Mutating an antibody against a Mucilaginibacter MmcQ/YjbR protein

The starting design was an antibody Fv set against a mostly helical face of its target, an MmcQ/YjbR family DNA-binding protein from an unclassified Mucilaginibacter. All structures and effects on binding described here were computed, not measured.

Target sequence: MDTVRQIAFSFGDVEETDHFHLRALKANKKIFTTLWQQEQRIMVKLSPTDQSLFHPYDPTIFFPVPNKWGLQGCTFVDLTKVRKDMLRDVIFLAHERAFLKKEK

Starting design: VH: EVQLVQSGAEVKKPGESLKISCKGSGYTFNVLLVHWVRQAPGQRLEWMGSIRIEYGEAAYNQKFKDRFVFSLDTSVSTAYLQISSLKAEDTAVYYCARQGLGSKFYWGQGTTVTVSS VL: DIQMTQSPSSVSASVGDRVTITCSASQGIDQVLNWYQQKPGKAPKLLIYHASRLQSGVPSRFSGSGSGTDFTLTISSLQPEDFATYYCQYYFLRYVTFGGGTKLEIK

Predicted starting complex, target first:
């Protein structure tokens, strides 16, 4: 989880907060990542378009949340398998999306 | 194989405009970003900027904020570079490069632009 | 903004020589660095990605090393087809920076 925090905070305007039973990362007043410590994964809020790029690249690493949020782009990332540069990319995209006017 | 095809060479006069196309085939347009790179004769590679495919937002190298416009037509898997008010120093090869996942870039063959009086 | 300083700007070498090219970043970039080969009139060809990973189809005489700010591309035994210009590249999603290039010429 420290690597996730280091990456996210490097993008600026990031704070860590509580979200139900999880820790979460927030930018522009929007949660863009939740930290799933026990599962060694994170959830990132991607667009459906970006999810459609990551999911088929490796579905064992990048896979939708199993509910309606997954249909809207919320994506799990397996921290035990993901390469650091791809982890940085997916966190950046979620952070970028938090600043879009239309939607998270 | 990922294939990017750019429009053909252009010979122009100063003050004219042109629009270079960069067309992907198959699944190649499902990438994160399209980058534009310029190389003047005998010179180094020079990054011009990029455009985010999802929502068409461009980021420009400050040197290229004027006269250069990136755009997309996702319905035909094509990115465009438009150059207005051409100058002799715009003579160069212009490359598109598509950034996929995992540090990999896929390059077009280049478009040679010659601007001469 | 991160700047990439590449050296030497040119090098003359003979077939069979070992050649080393360096690239320095103005600040830490972990391993987010690619190496390209470019021949006249051709698009750049990816050789090494993520500092040290060999691209598919690239001969094993090419290797990359480094992390943080200092990176090297090594050609262990120069071949006739290796005479080209070499570029390092840092990228961060929307932004790309190239080194100034190293021209490798036949001695």
């Amino acid at each position: 989880m420290d690597t996730v925090r280091q990456i996210a905070f490097s993008f600026g305007d990031v704070e860590e907060t509580d979200h139900f039973h999880l820790r979460a990362l927030k930018a522009n007043k929007k949660i863009f990542t939740t930290l799933w410590q026990q599962e060694q994964r994170i959830m990132v809020k991607l667009s459906p378009t970006d999810q459609s790029l990551f999911h088929p690249y490796d579905p064992t690493i990048f896979f939708p949340v199993p509910n309606k949020w997954g249909l809207q782009g919320c994506t799990f990332v397996d921290l035990t398998k993901v390469r650091k540069d791809m982890l940085r990319d997916v966190i950046f995209l979620a952070h970028e999306r938090a600043f879009l006017k239309k939607e998270k | 194989e990922v294939q990017l095809v750019q429009s053909g060479a252009e010979v122009k006069k100063p003050g004219e405009s042109l629009k270079i196309s960069c067309k992907g085939s198959g699944y190649t347009f499902n990438v994160l970003l399209v980058h534009w790179v310029r190389q003047a004769p005998g010179q180094r590679l020079e990054w011009m900027g990029s455009i985010r495919i999802e929502y068409g937002e461009a980021a420009y190298n400050q040197k290229f904020k004027d006269r250069f416009v990136f755009s997309l037509d996702t319905s035909v898997s094509t990115a465009y570079l438009q150059i207005s008010s051409l100058k002799a120093e715009d003579t160069a090869v212009y490359y598109c490069a598509r950034q996929g996942l995992g540090s990999k870039f896929y390059w077009g063959q280049g478009t040679t632009v010659t601007v001469s009086s | 903004d991160i700047q990439m300083t590449q050296s030497p700007s040119s090098v003359s070498a003979s077939v069979g020589d070992r050649v080393t090219i360096t690239c320095s970043a103005s600040q830490g970039i972990d391993q987010v660095l690619n190496w390209y080969q470019q021949k006249p009139g051709k698009a750049p060809k990816l050789l090494i990605y993520h500092a040290s990973r060999l691209q598919s189809g690239v001969p094993s005489r090419f290797s990359g090393s480094g992390s943080g700010t200092d990176f090297t591309l090594t050609i262990s035994s120069l071949q006739p087809e290796d005479f080209a210009t070499y570029y390092c590249q840092y990228y961060f999603l929307r932004y790309v920076t190239f080194g100034g290039g190293t021209k490798l010429e036949i001695k």

Antibody residues carry H: or L: for the heavy or light chain and are numbered sequentially along each; residues without a prefix are the target's. H:Leu32 and H:Leu101 lay against a hydrophobic patch around Leu53, while H:Arg52 formed salt bridges with Asp50 and Glu96. The light chain's third loop covered Phe11 and Phe92, and L:Asp30 paired with Lys84.

The first candidate combined H:Tyr55Asp with L:Tyr91Arg and was expected to reduce affinity sharply. H:Tyr55 had rested against Leu100, and L:Tyr91 had grazed Asp85, Arg88 and Asp89. The variant could not be placed reliably, so its contacts are unknown, though an aspartate near Glu96 may have been repelled.

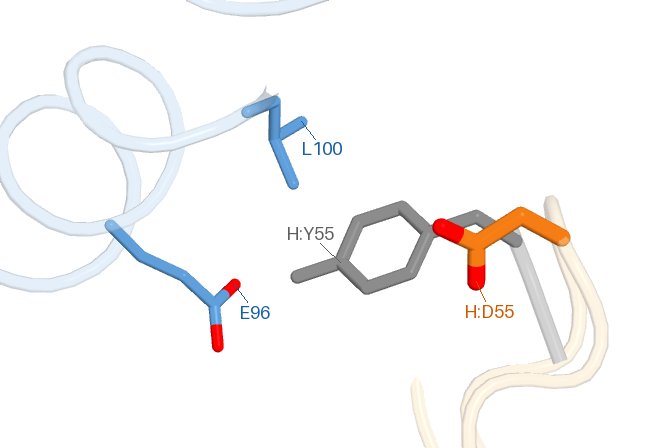
H:Tyr55Asp near Glu96 and Leu100, overlaid on the earlier pose, with the old side chain gray, the new one orange and target residues blue. Dashes in these pictures mark polar contacts in a single prediction; the text counts only contacts that most of the models share.

With H:Leu101Ser and L:His50Leu, a large reduction in affinity was also expected. H:Leu101 had nestled among Leu53, Phe54, Tyr57 and Met86, and L:His50 had touched Asp85. No dependable binding position emerged, perhaps because a small, polar serine cannot cover that greasy patch.

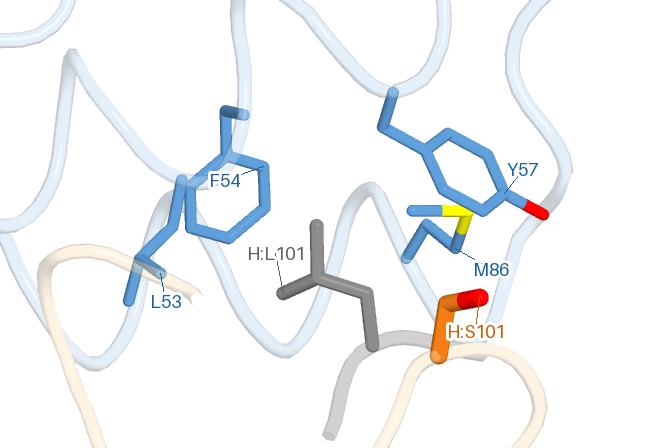
H:Leu101Ser among Leu53, Phe54, Tyr57 and Met86, overlaid on the earlier pose.

H:Leu32Phe together with H:Arg52Phe was expected to reduce affinity greatly. Again the placement was uncertain. The pair put a bulkier ring where leucine had met Leu53 and Leu93, and removed the positive charge that had engaged Asp50 and Glu96.

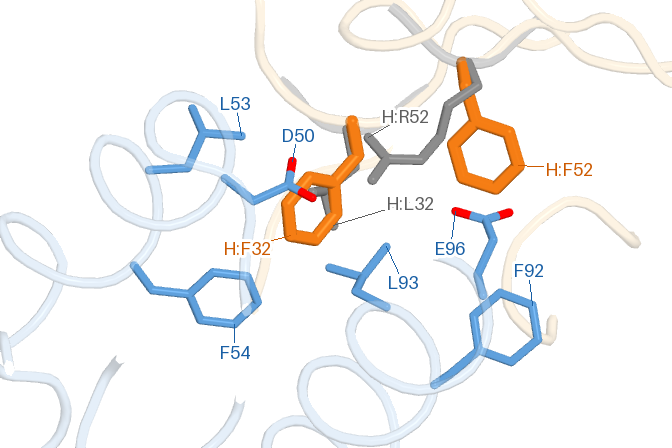
H:Leu32Phe and H:Arg52Phe near Asp50, Leu53, Leu93 and Glu96, overlaid on the earlier pose.

H:Leu101Ile, made alone, was expected to enhance affinity, and this became the best design so far. Isoleucine kept Leu53, Phe54 and Tyr57 but let go of Met86. Its branch nearer the backbone may have suited the patch better, although the contacts alone did not explain the gain.

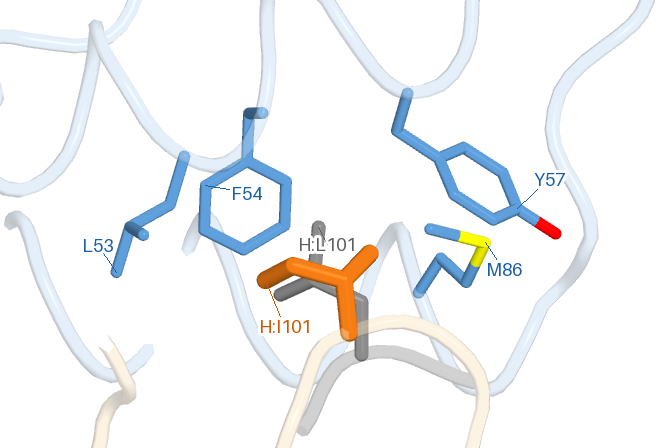
H:Leu101Ile with Leu53, Phe54, Tyr57 and Met86.

Adding H:Glu57Thr and L:Phe92His was expected to enhance affinity further, and both were carried forward. H:Glu57 had only brushed Leu100, and threonine made no lasting contact. Histidine gave up phenylalanine's hold on Phe11 and Phe92 and merely grazed Arg88, while H:Leu32 picked up contact with Leu93. Removing an acid that had started out near Glu96 may have eased repulsion, but neither mutation was tested alone.

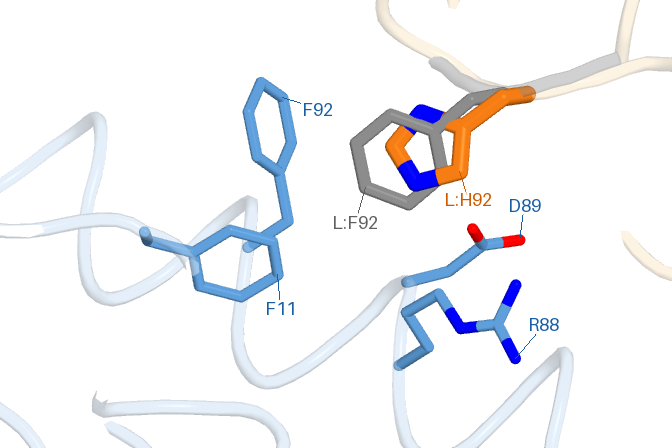
L:Phe92His with Phe11, Arg88, Asp89 and Phe92.

The next candidate paired H:Leu32Ile with the reversion H:Ile101Leu and was expected to reduce affinity. Leucine at H:101 regained Met86, but isoleucine at H:32 lost Phe54 while keeping Leu53 and Leu93. Since the reversion undid an earlier gain, the loss need not have come from H:32.

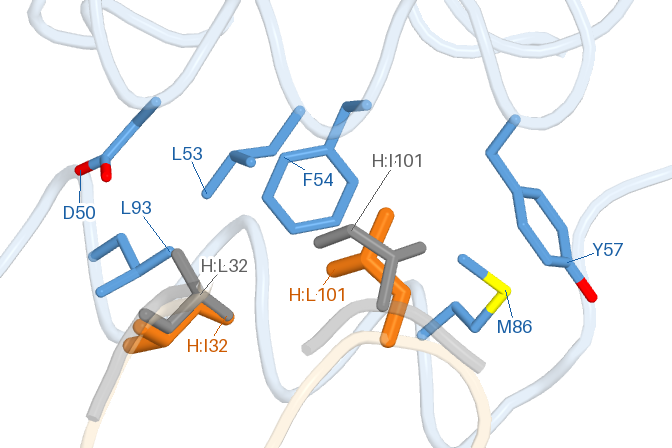
H:Ile101Leu and H:Leu32Ile around Leu53, Phe54, Tyr57, Met86 and Leu93.

Reduced affinity was expected from H:Gly102Pro with L:Leu93Arg. Proline pressed against Met86, which glycine had only skimmed. Arginine exchanged Asp89 and Leu93 for Phe11, hydrogen bonding to its backbone. Other hydrogen bonds appeared too, but H:Ser103 lost its bond to Asp85, H:Leu32 left Phe54 and H:Ile101 left Tyr57. The new polar contacts apparently did not repay the looser hydrophobic fit.

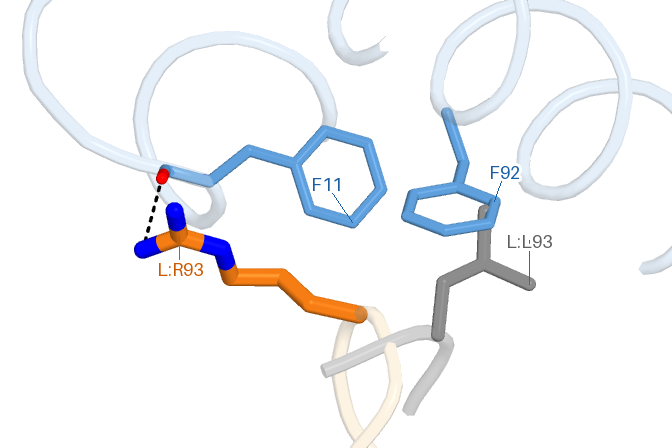
L:Leu93Arg with Phe11 and Phe92, the old binder overlaid on the new pose.

H:Gly102Ile and L:Tyr90Leu were expected to reduce affinity steeply. Isoleucine reached Tyr57, and leucine lost tyrosine's faint contact with Arg88. Meanwhile H:Leu32 parted from Phe54, H:Ser103 from Asp85 and L:His50 from Arg83, suggesting that a side chain at H:102 might unsettle its surroundings.

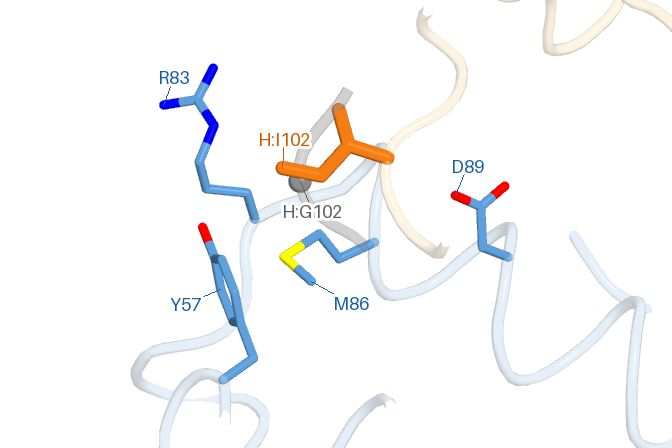
H:Gly102Ile with Tyr57, Arg83, Met86 and Asp89.

For H:Arg52Leu plus L:Tyr91Leu, the expectation was greatly reduced affinity. Leucine at H:52 touched Phe92 and Glu96 but could not replace the salt bridges to Asp50 and Glu96. Leucine at L:91 lost the hydrogen bond that tyrosine by then made to Asp85. Both mutations probably left target acids short of partners.

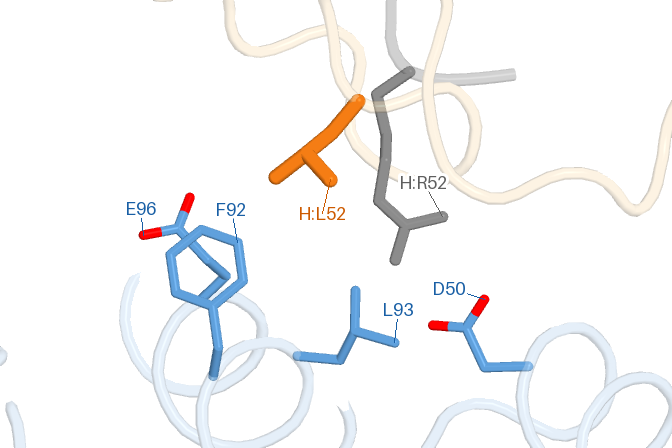
H:Arg52Leu with Asp50, Phe92, Leu93 and Glu96.

A candidate carrying H:Gly102Arg and L:Arg53Thr was expected to reduce affinity. Threonine removed a positive charge from beside Arg83, which should have been welcome, but made no stable contact of its own. The new arginine leaned on Tyr57, and H:Leu32 lost Phe54, as it had with the other replacements of H:Gly102.

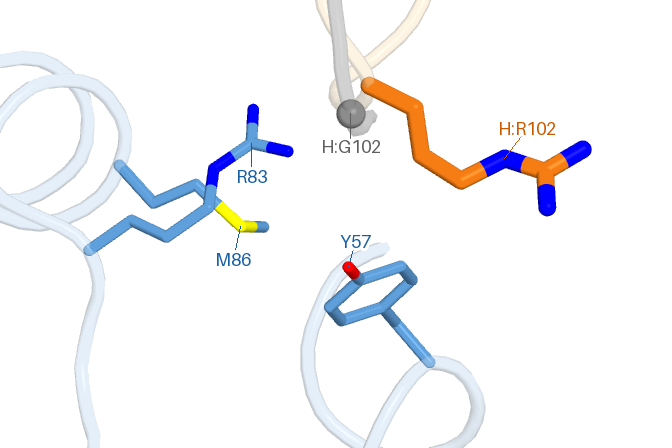
H:Gly102Arg with Tyr57, Arg83 and Met86.

H:Leu32Lys, combined with L:Tyr91Arg, was likewise expected to reduce affinity. Arginine traded the hydrogen bond to Asp85 for a salt bridge with Asp89. Lysine, however, hardly reached Leu53 and abandoned Phe54 and Leu93. A charged side chain was plausibly a poor match for that nonpolar surface.

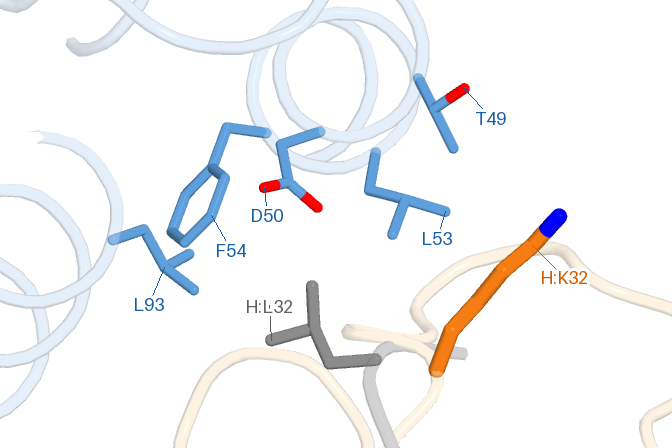
H:Leu32Lys near Asp50, Leu53, Phe54 and Leu93.

The pairing of H:Leu33Phe with L:Leu93Gly was expected to enhance affinity and became the best design so far. H:Leu33 had made no consistent contact, whereas phenylalanine reached Phe92. Glycine surrendered leucine's contacts with Asp89, Phe92 and Leu93, only brushing Phe11 and Phe92. H:Leu32 lost Phe54, so that contact was evidently dispensable. New hydrogen bonds linked L:Tyr91 and the H:Gly102 backbone to Asp89, and L:His92 to the Ser10 backbone. Perhaps the heavy chain took over Phe92 while the trimmed light-chain loop settled closer.

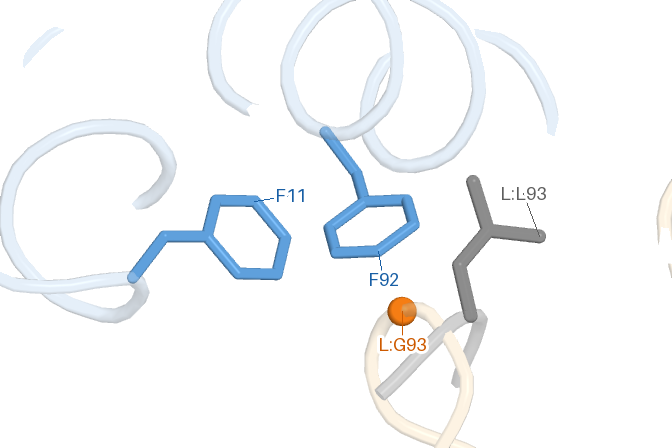
L:Leu93Gly with Phe11 and Phe92, the old binder overlaid on the new pose.

H:Glu54Arg and L:Val32Gly were expected to reduce affinity by a wide margin. Arginine kept the hydrogen bond to Ser47 and the contact with Thr49, but swapped one like-charged neighbor, Asp50, for another, Arg97. Glycine lost Asp85 and most of its grip on Arg88. The H:Tyr55 hydrogen bond to Arg97 and the L:Asp30 salt bridge to Lys84 also vanished, so both chains may have contributed.

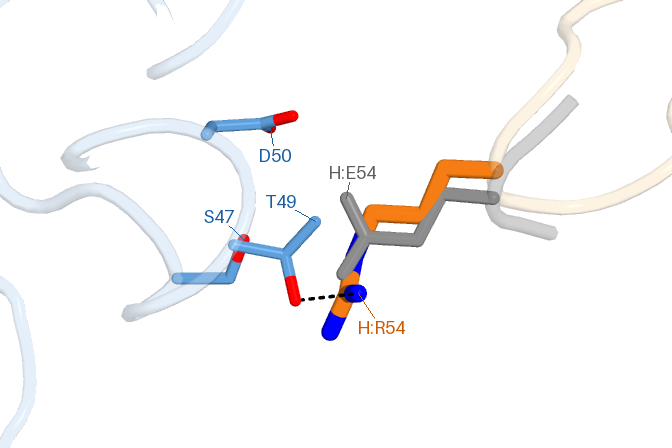
H:Glu54Arg with Ser47, Thr49 and Asp50.

Mutating H:Tyr55Ile alongside L:Arg53Tyr was expected to reduce affinity. Tyrosine at L:53 stayed against Arg83 without the repulsion. Isoleucine at H:55 kept Leu100 but lost the contact with Glu96 and the hydrogen bond to Arg97, suggesting that tyrosine's ring and hydroxyl were both useful there.

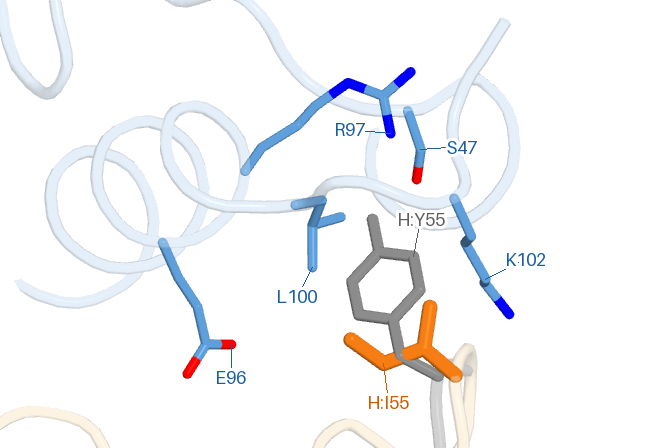
H:Tyr55Ile with Glu96, Arg97 and Leu100.

H:Val31Ala with H:Gly100Tyr was expected to enhance affinity, and both were kept. Alanine dropped valine's slight contact with Leu53, and neither residue at H:100 touched the target consistently. The contacts did not explain this gain; an effect on loop shape is only a guess.

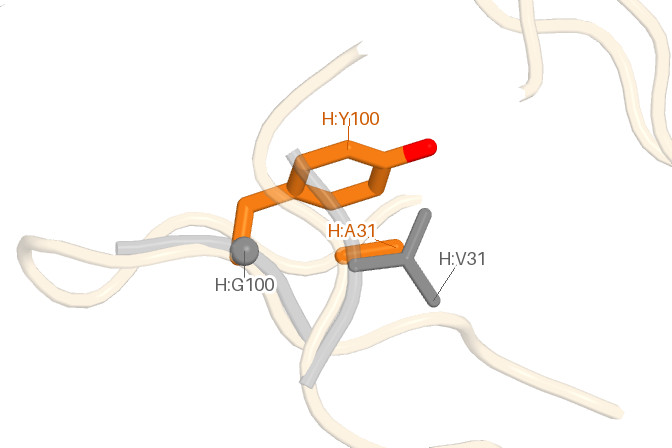
H:Val31Ala and H:Gly100Tyr, with no target residue close enough to draw.

That candidate was the best overall, with a confidently modelled interface and an expected affinity far above the starting design's. It carried H:Val31Ala, H:Leu33Phe, H:Glu57Thr, H:Gly100Tyr, H:Leu101Ile, L:Phe92His and L:Leu93Gly.

Final design: VH: EVQLVQSGAEVKKPGESLKISCKGSGYTFNALFVHWVRQAPGQRLEWMGSIRIEYGTAAYNQKFKDRFVFSLDTSVSTAYLQISSLKAEDTAVYYCARQYIGSKFYWGQGTTVTVSS VL: DIQMTQSPSSVSASVGDRVTITCSASQGIDQVLNWYQQKPGKAPKLLIYHASRLQSGVPSRFSGSGSGTDFTLTISSLQPEDFATYYCQYYHGRYVTFGGGTKLEIK

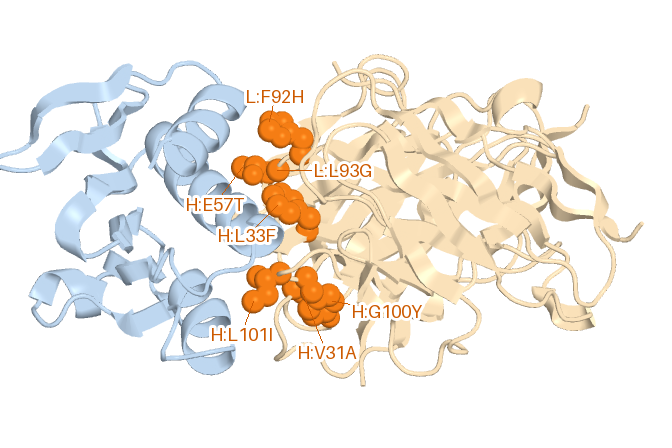
The final complex, with the target pale blue, the binder pale orange and side chains that differ from the start as orange spheres.

For this target, the predictions favored hydrophobic side chains at the center: isoleucine at H:101 against Leu53, Phe54, Tyr57 and, in the final model, Met86; leucine at H:32 against Leu53 and Leu93; and phenylalanine at H:33 against Phe92. Around them they favored polar partners: H:Arg52 for Asp50 and Glu96, H:Tyr55 for Arg97, H:Ser103 for Asp85, L:Tyr91 for Asp89, L:His92 for the Ser10 backbone and L:Asp30 for Lys84 and Arg88. Glycine suited H:102, whose backbone bonded to Arg83 and Asp89, and L:93.

The predictions disfavored candidates that put polar or charged residues on the Leu53 patch, stripped partners from the target's acids, gave H:102 a side chain, or replaced H:Glu54 and L:Val32 together. Only H:Leu101Ile was tested by itself, so the other preferences remain inferences from paired mutations and modelled contacts.